# A nanobody against a helix and its neighbouring strand

A tyrosine on a helix lay at the centre of the site, surrounded by nonpolar side chains of the starting nanobody. It belonged to the target, an Arm DNA-binding domain-containing protein from Bacteroides ovatus. All structures and binding effects described here were computed, not measured.

Target sequence: MRQTFSLLFFLKKRQNHMEGLHPIMVRITINGESTEVSTGQKSLIANWNIRLHQCVGSSAKQTNLFLKSIRFRLNQIYYQQTLYGQMTTSKKVRDTFTGADKKCIIYYRYLNCIMRV

Starting nanobody: QVQLVESGGGSVQAGGSLRLSCAASGSISDDYLMAWFRQAPGKGREGVAVIGSAPYVRDAVKGRFTISQDNAKNTLYLQMNSLKPEDTAMYYCAALRVAYSGASGGGPSGFNYWGQGTQVTVSS

Here is the predicted structure of the unmutated complex.
């Protein structure tokens, strides 16, 4: 059984406004079905490289490290959910990432539902 | 970029234990999702365990197998206890380098780097 998985970071643009910070989103696509979730990060359009799917410029390093951590966590969730070769969906991966499908587990800083310590 | 070499396989009677090791040629702590896969004769390669920020093992081996990682030694481990004949397989160490640009793949096809495997044989 074959399953495809891809992640795409992009800016969520509003109208033809070229000013201000725009949310950085991640699109999770599994077997052609997609869902989108906010990364909690933002970028100016001028500082976003569409081809590289990341920030560029003098302040890009911190943001790109955070996006890398999100990519790492989403990959971890996907491979945990598919470890035996079973199927998953973009919605299941998203729900685990955001904490919408479970009771919260107290864990430092890497989960969407991390409790304050 | 990273090379992986498994060791620790062998023959053991049911109920026995083995510890598999996977030596990596470079640092595995920052950019890699590490996993153990296995392939029995006539079957597809299947995931056994994956480790990122926390370990995870498949249900069929939960309580018997433990995945761990020593970043100072760049080594991945699979401790295998209470072995059963159905655990007989070639065991592979695998790594996925998580990059900014997406790459497709489910199960073993998502992993970029593979060892050559180490055989585990469990007899009754």

Numbering ran sequentially along each chain, without an antibody scheme. That tyrosine, Tyr79, met the binder's Leu33 in CDR1 and Leu96 and Phe111 in CDR3, while CDR2 covered target Gln76, Gln80, Leu83 and Tyr84. Each trial was made from, and compared with, the best design so far, called the working design.

## The loops around the helix

Trial 1 changed CDR3: glycine 105 to alanine, glycine 107 to proline and phenylalanine 111 to alanine. Neither this variant nor the working design was predicted to be clearly the better binder, so the start was retained. Ala105 traded a hydrogen bond to target Tyr78 for backbone pairing and packing with Phe5, and Pro107 reached target Arg2. Ala111 lost the ring's contact with target Tyr79, so gains and losses may have cancelled.

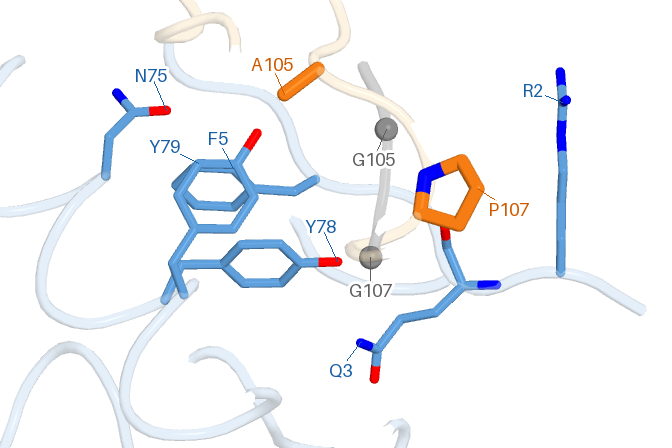
Glycine 105 to alanine and glycine 107 to proline (old gray, new orange), near target Arg2, Phe5 and Tyr78 (blue). Dashes in these pictures mark polar contacts in a single prediction; the text counts only contacts that most of the models share.

Trial 2 changed leucine 33 to arginine, arginine 58 to tyrosine and leucine 96 to tyrosine, one in each CDR. The predicted interaction was strongly disfavoured. Both leucines had rested against target Tyr79, and Arg58 against target Tyr84, but the variant could not be placed reliably. Charge and extra bulk may have suited the nonpolar cluster poorly.

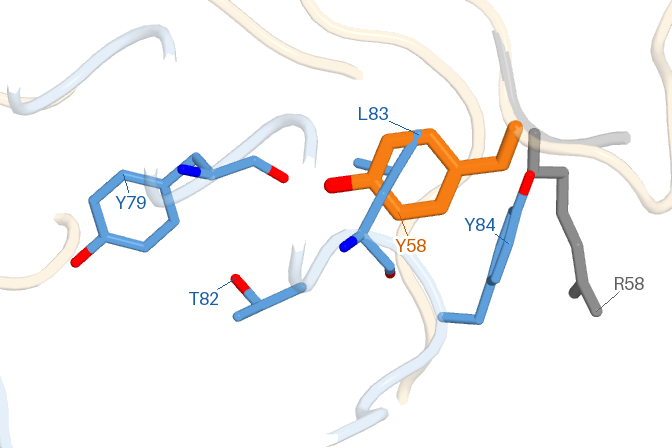
Arginine 58 to tyrosine, overlaid on the earlier pose near target Leu83 and Tyr84.

Trial 3 combined glycine 52 to tyrosine and aspartate 59 to serine in CDR2 with phenylalanine 111 to asparagine. In predicted binding, this was a step backward. Gly52 had skimmed target Phe72 and Gln76, perhaps leaving little room for a ring, while Asp59 and Phe111 had engaged target Tyr84 and Tyr79. The variant's position was too uncertain to establish a cause.

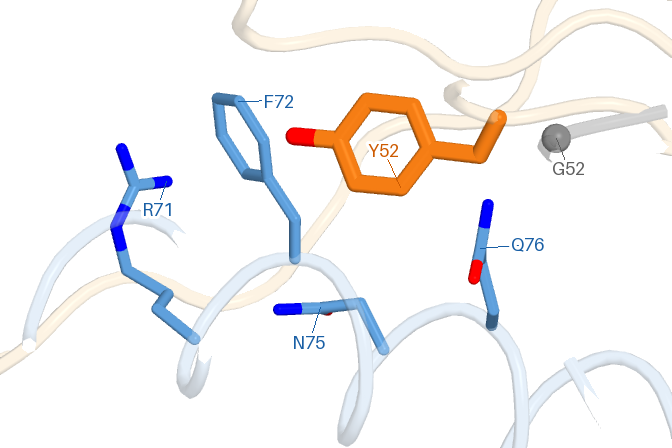
Glycine 52 to tyrosine, near target Phe72 and Gln76.

Trial 4 changed glycine 52 to proline and, in CDR3, alanine 99 to asparagine and glycine 106 to arginine. The prediction was greatly reduced binding. The backbones of Ala99 and Gly106 had hydrogen-bonded to target Arg71 and Gln3. No dependable complex emerged, possibly because replacing flexible glycines distorted the loops.

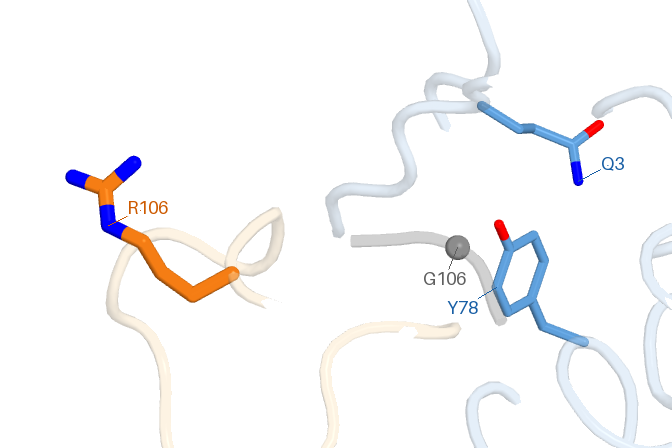
Glycine 106 to arginine, overlaid on the earlier pose near target Gln3 and Tyr78.

Trial 5 changed serine 53 to asparagine in CDR2, plus leucine 96 to valine and alanine 99 to serine. With these in place, predicted binding rose, and the variant became the working design. Ser53 had hydrogen-bonded to target Gln76; Asn53 made a backbone hydrogen bond there and also lay against target Phe72. The smaller Val96 still reached target Tyr79, while Ser99 lost a backbone bond to target Arg71. Asparagine's longer reach may have helped, but it was not tested alone.

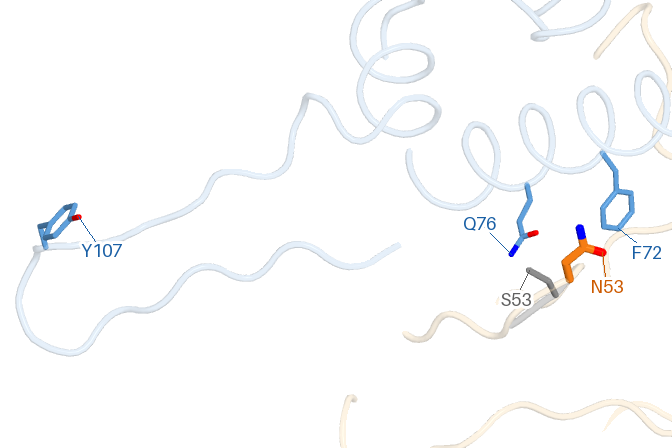
Serine 53 to asparagine, near target Phe72 and Gln76.

## The strand edge and the helix face

Trial 6 changed aspartate 30 to serine in CDR1, with serine 99 to proline and tyrosine 100 to glycine in CDR3. Of the two designs, the working design was the better predicted binder. Binder positions 30 and 99 stayed peripheral. Tyr100 had paired with the backbone of target Leu7 and leaned on His53 and Arg71, whereas glycine made only a backbone bond to Arg71. The ring may have steadied the loop against the strand.

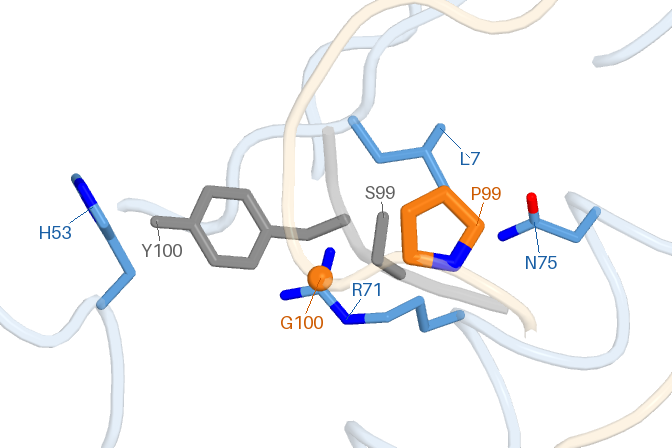
Tyrosine 100 to glycine and serine 99 to proline, near target Leu7, His53 and Arg71.

Trial 7 combined leucine 33 to asparagine with tyrosine 56 to methionine and arginine 58 to lysine in CDR2. The modelled interaction was heavily disfavoured. Leu33 had spanned the target helix from Phe72 to Tyr79, while Tyr56 and Arg58 had covered target Gln80, Leu83 and Tyr84. The variant found no convincing placement, perhaps for want of leucine's nonpolar surface and the flat faces of tyrosine and arginine.

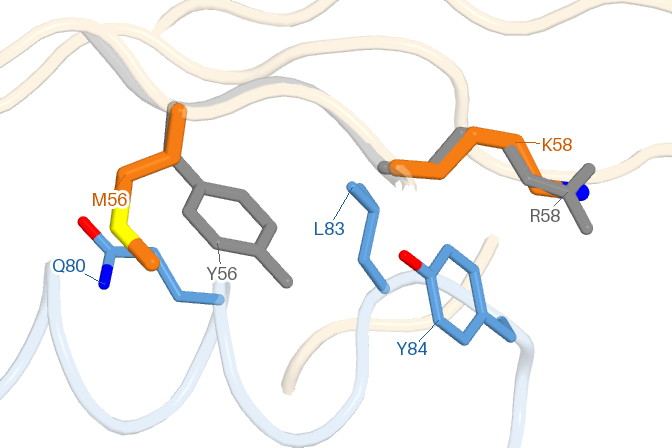
Tyrosine 56 to methionine and arginine 58 to lysine, overlaid on the earlier pose near target Gln80, Leu83 and Tyr84.

Trial 8 changed alanine 54 to threonine in CDR2, with glycine 102 to arginine and alanine 103 to threonine in CDR3. In predicted binding this was an improvement, and all were carried forward. Thr54, bearing a hydroxyl, added a hydrogen bond to target Gln76. Arg102 settled against target Ser6, which glycine had only grazed. Thr103 kept its backbone pairing with target Phe5 and moved its packing there from Tyr79. Either helix or strand could have supplied the gain.

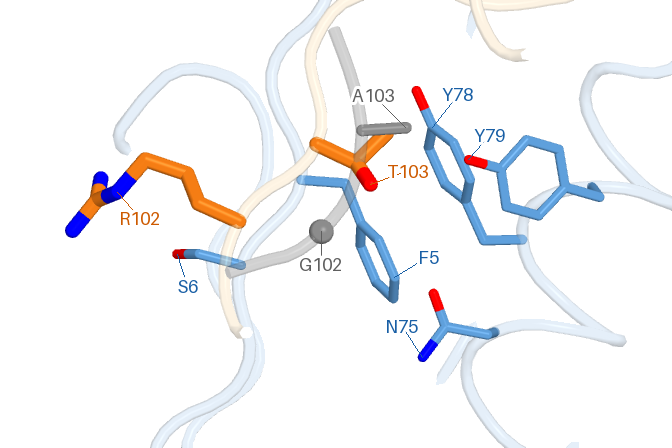
Alanine 103 to threonine and glycine 102 to arginine, near target Phe5, Ser6 and Tyr79.

Trial 9 changed arginine 58 to phenylalanine and, in CDR3, valine 98 to glutamine and glycine 106 to isoleucine. The prediction was much weaker binding. Val98 had nestled among target Phe72, Asn75 and Tyr79, a largely aromatic patch that may have suited an amide poorly. Arg58 had met target Tyr84, and Gly106 had made little contact. The new contacts could not be assigned reliably.

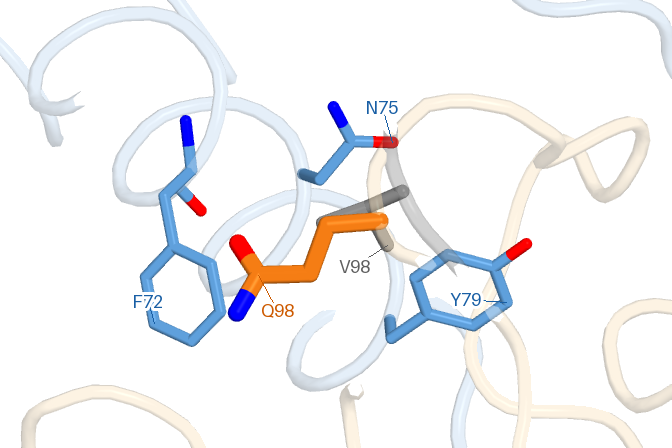
Valine 98 to glutamine, overlaid on the earlier pose near target Phe72, Asn75 and Tyr79.

Trial 10 changed leucine 33 to threonine, serine 99 to tyrosine and glycine 106 to glutamine. With these in place, computed binding fell. Gln106 gained hydrogen bonds to the backbone of target Met1 and Gln3, and Tyr99 remained marginal. The shorter Thr33 kept target Tyr79 but lost Phe72 and Gln76. Together with lost backbone bonds to target Tyr79 and Leu83, that may have outweighed the gains.

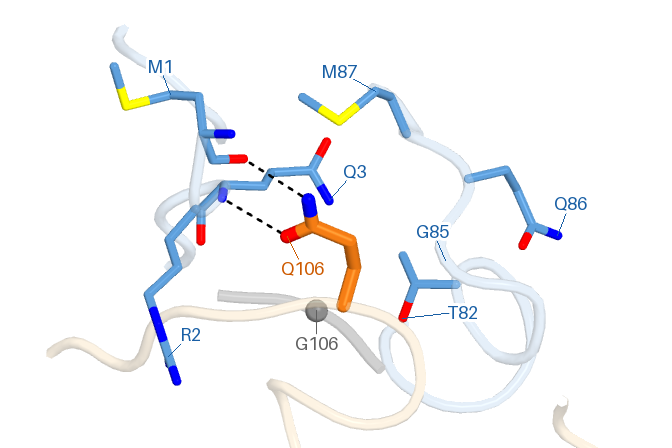
Glycine 106 to glutamine, near target Met1, Gln3, Thr82 and Gly85.

Trial 11 paired threonine 54 to arginine with serine 101 to tryptophan in CDR3. The working design was by far the better predicted binder of the two. Thr54 had hydrogen-bonded to target Gln76, and Ser101 to the backbone of target Leu7. Large side chains may have crowded these close approaches, although the variant gave no trustworthy arrangement to inspect.

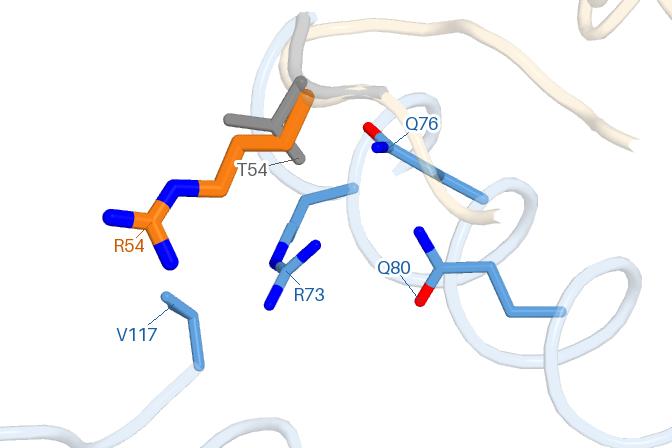
Threonine 54 to arginine, overlaid on the earlier pose near target Arg73, Gln76 and Gln80.

Trial 12 changed serine 101 to glycine, arginine 102 to serine and glycine 105 to valine. Under these CDR3 substitutions, the predicted interaction was disfavoured. Binder positions 101, 103 and 105 lost their backbone pairing with target Leu7, Phe5 and Gln3, and Ser102 gave up target Ser6. Side chains apparently influenced even backbone bonds, perhaps by setting the loop's shape.

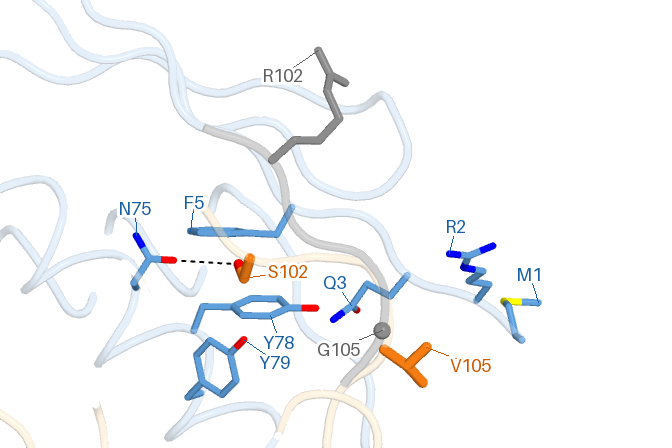
Glycine 105 to valine and arginine 102 to serine, near target Gln3, Phe5 and Tyr78.

## Along the helix to the loop at its end

Trial 13 changed asparagine 53 to leucine, tyrosine 56 to glutamine and valine 98 to phenylalanine. For predicted binding, this was a large step backward. Leu53 lost asparagine's hold on target Phe72 and Gln76, and Gln56 lost target Leu83. Phe98 reached target Lys68 and Arg71 but left Tyr79. Binder Arg102 and Thr103 also lost their strand contacts, suggesting a wider disturbance.

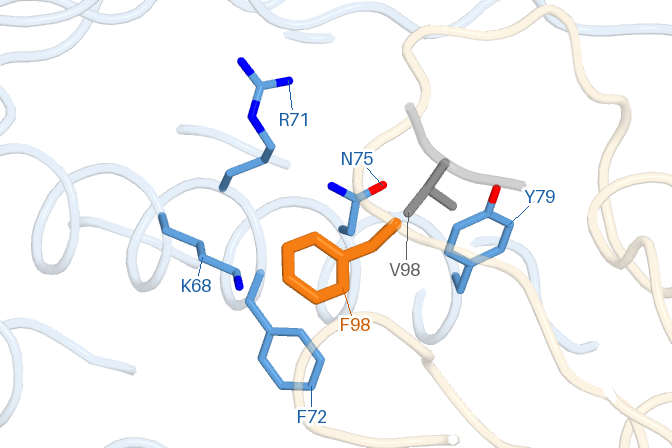
Valine 98 to phenylalanine, near target Lys68, Arg71, Phe72 and Tyr79.

Trial 14 paired proline 55 to alanine in CDR2 with glycine 106 to proline. The prediction was enhanced binding, and this became the working design. Ala55 only brushed target Gln76, but Pro106 fitted against target Thr82, Gly85, Gln86 and Met87, where glycine had offered little. Its compact, rigid ring may have suited this turn, though freeing the backbone at binder position 55 could also have helped. Elsewhere, binder Asp31 gained a salt bridge to target Arg71 and framework Phe37 met target Leu83, while binder Gly47 and Thr103 lost backbone bonds.

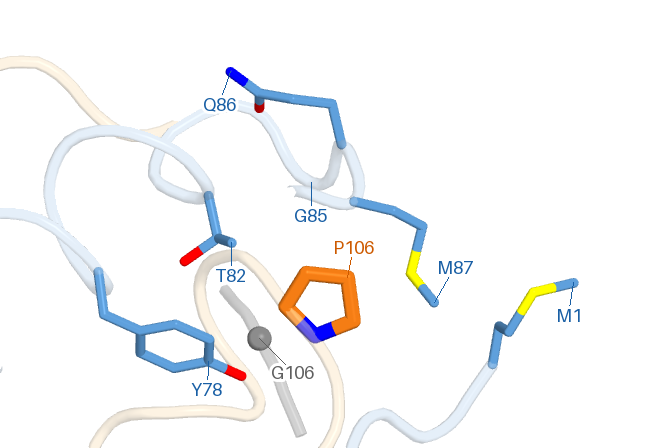
Glycine 106 to proline, near target Thr82, Gly85, Gln86 and Met87.

Trial 15 changed asparagine 53 to glutamine and glycine 105 to methionine. With both in place, expected binding fell. Gln53 preserved the contacts with target Phe72 and Gln76, and Met105 stayed marginal, so local contacts did not explain it. The cost may have been indirect, since the binder's Asp31, Phe37 and Pro106 each lost contact, although other contacts appeared.

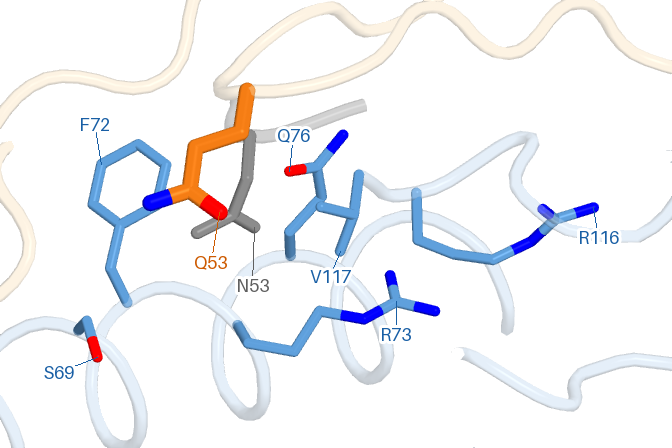
Asparagine 53 to glutamine, near target Phe72, Arg73 and Gln76.

## The binder's tyrosines

Trial 16 changed tyrosine 56 to phenylalanine, tyrosine 100 to glycine and serine 101 to aspartate. The modelled interaction was disfavoured. Phe56 still covered target Gln80 and Leu83 but, lacking a hydroxyl, lost the hydrogen bond to Tyr84. Gly100 gave up backbone pairing with target Leu7 and packing against Phe9 and Arg71, while Asp101 loosened from target Ser6.

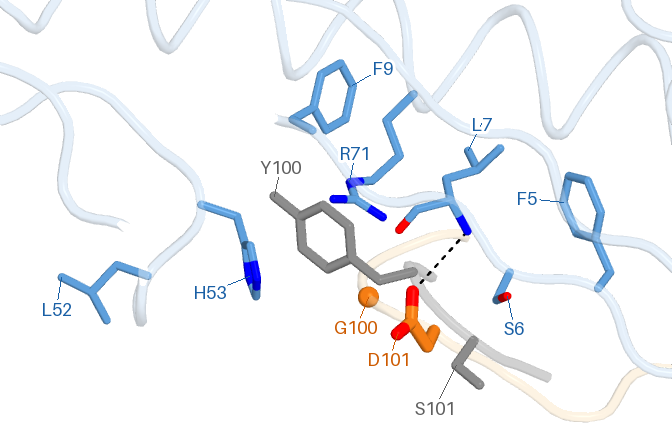
Tyrosine 100 to glycine and serine 101 to aspartate, near target Ser6, Leu7, Phe9 and Arg71.

Trial 17 combined aspartate 30 to serine with tyrosine 56 to phenylalanine and tyrosine 100 to glycine. In predicted binding, this was a setback. Ser30, like aspartate, hardly met target Phe72, and the losses at binder positions 56 and 100 recurred. Every variant with Gly100 had fared worse, which implicated that substitution without isolating it.

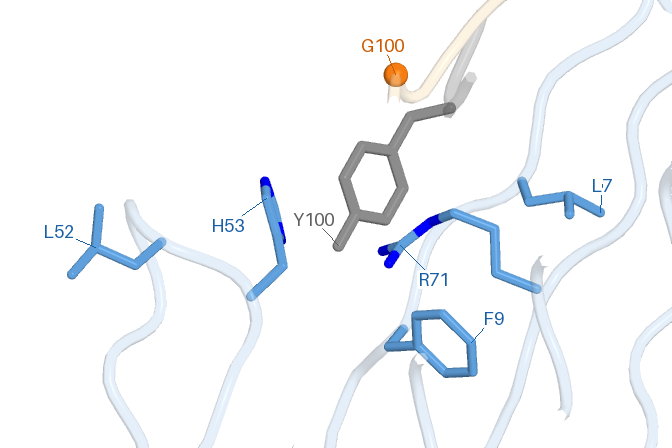
Tyrosine 100 to glycine, near target Leu7, Phe9 and Arg71.

## The interface as a whole

The best design came from trial 14. It carried serine 53 to asparagine, alanine 54 to threonine, proline 55 to alanine, leucine 96 to valine, alanine 99 to serine, glycine 102 to arginine, alanine 103 to threonine and glycine 106 to proline. It was predicted to bind far better than the start, with moderate confidence in the modelled interface.

Final nanobody: QVQLVESGGGSVQAGGSLRLSCAASGSISDDYLMAWFRQAPGKGREGVAVIGNTAYVRDAVKGRFTISQDNAKNTLYLQMNSLKPEDTAMYYCAAVRVSYSRTSGPGPSGFNYWGQGTQVTVSS

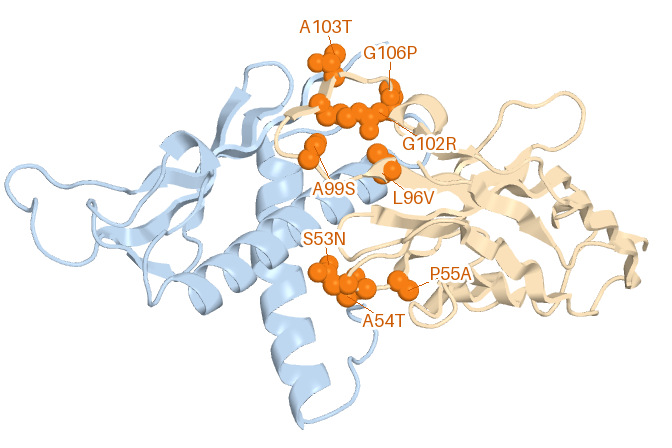
The final complex, with the target pale blue, the binder pale orange and side chains differing from the start as orange spheres.

The predictions favoured a binder that held helix and strand together, though grouped substitutions left each position's role an inference. Around target Phe72 and Tyr79, they favoured aliphatic side chains: the binder's Leu33, Val96 and Val98. Target Gln76 suited the small polar Asn53 and Thr54, and the helix end suited the binder's flat-faced Tyr56 and Arg58 and compact Pro106. Along target Gln3 to Leu7, they favoured backbone pairing by CDR3, supported by its aromatic Tyr100.

The predictions went against combinations that made binder positions 33 or 98 polar, replaced Gly52, Tyr56 or Arg58, put large side chains at 54, 98 or 101, or removed the ring at 100.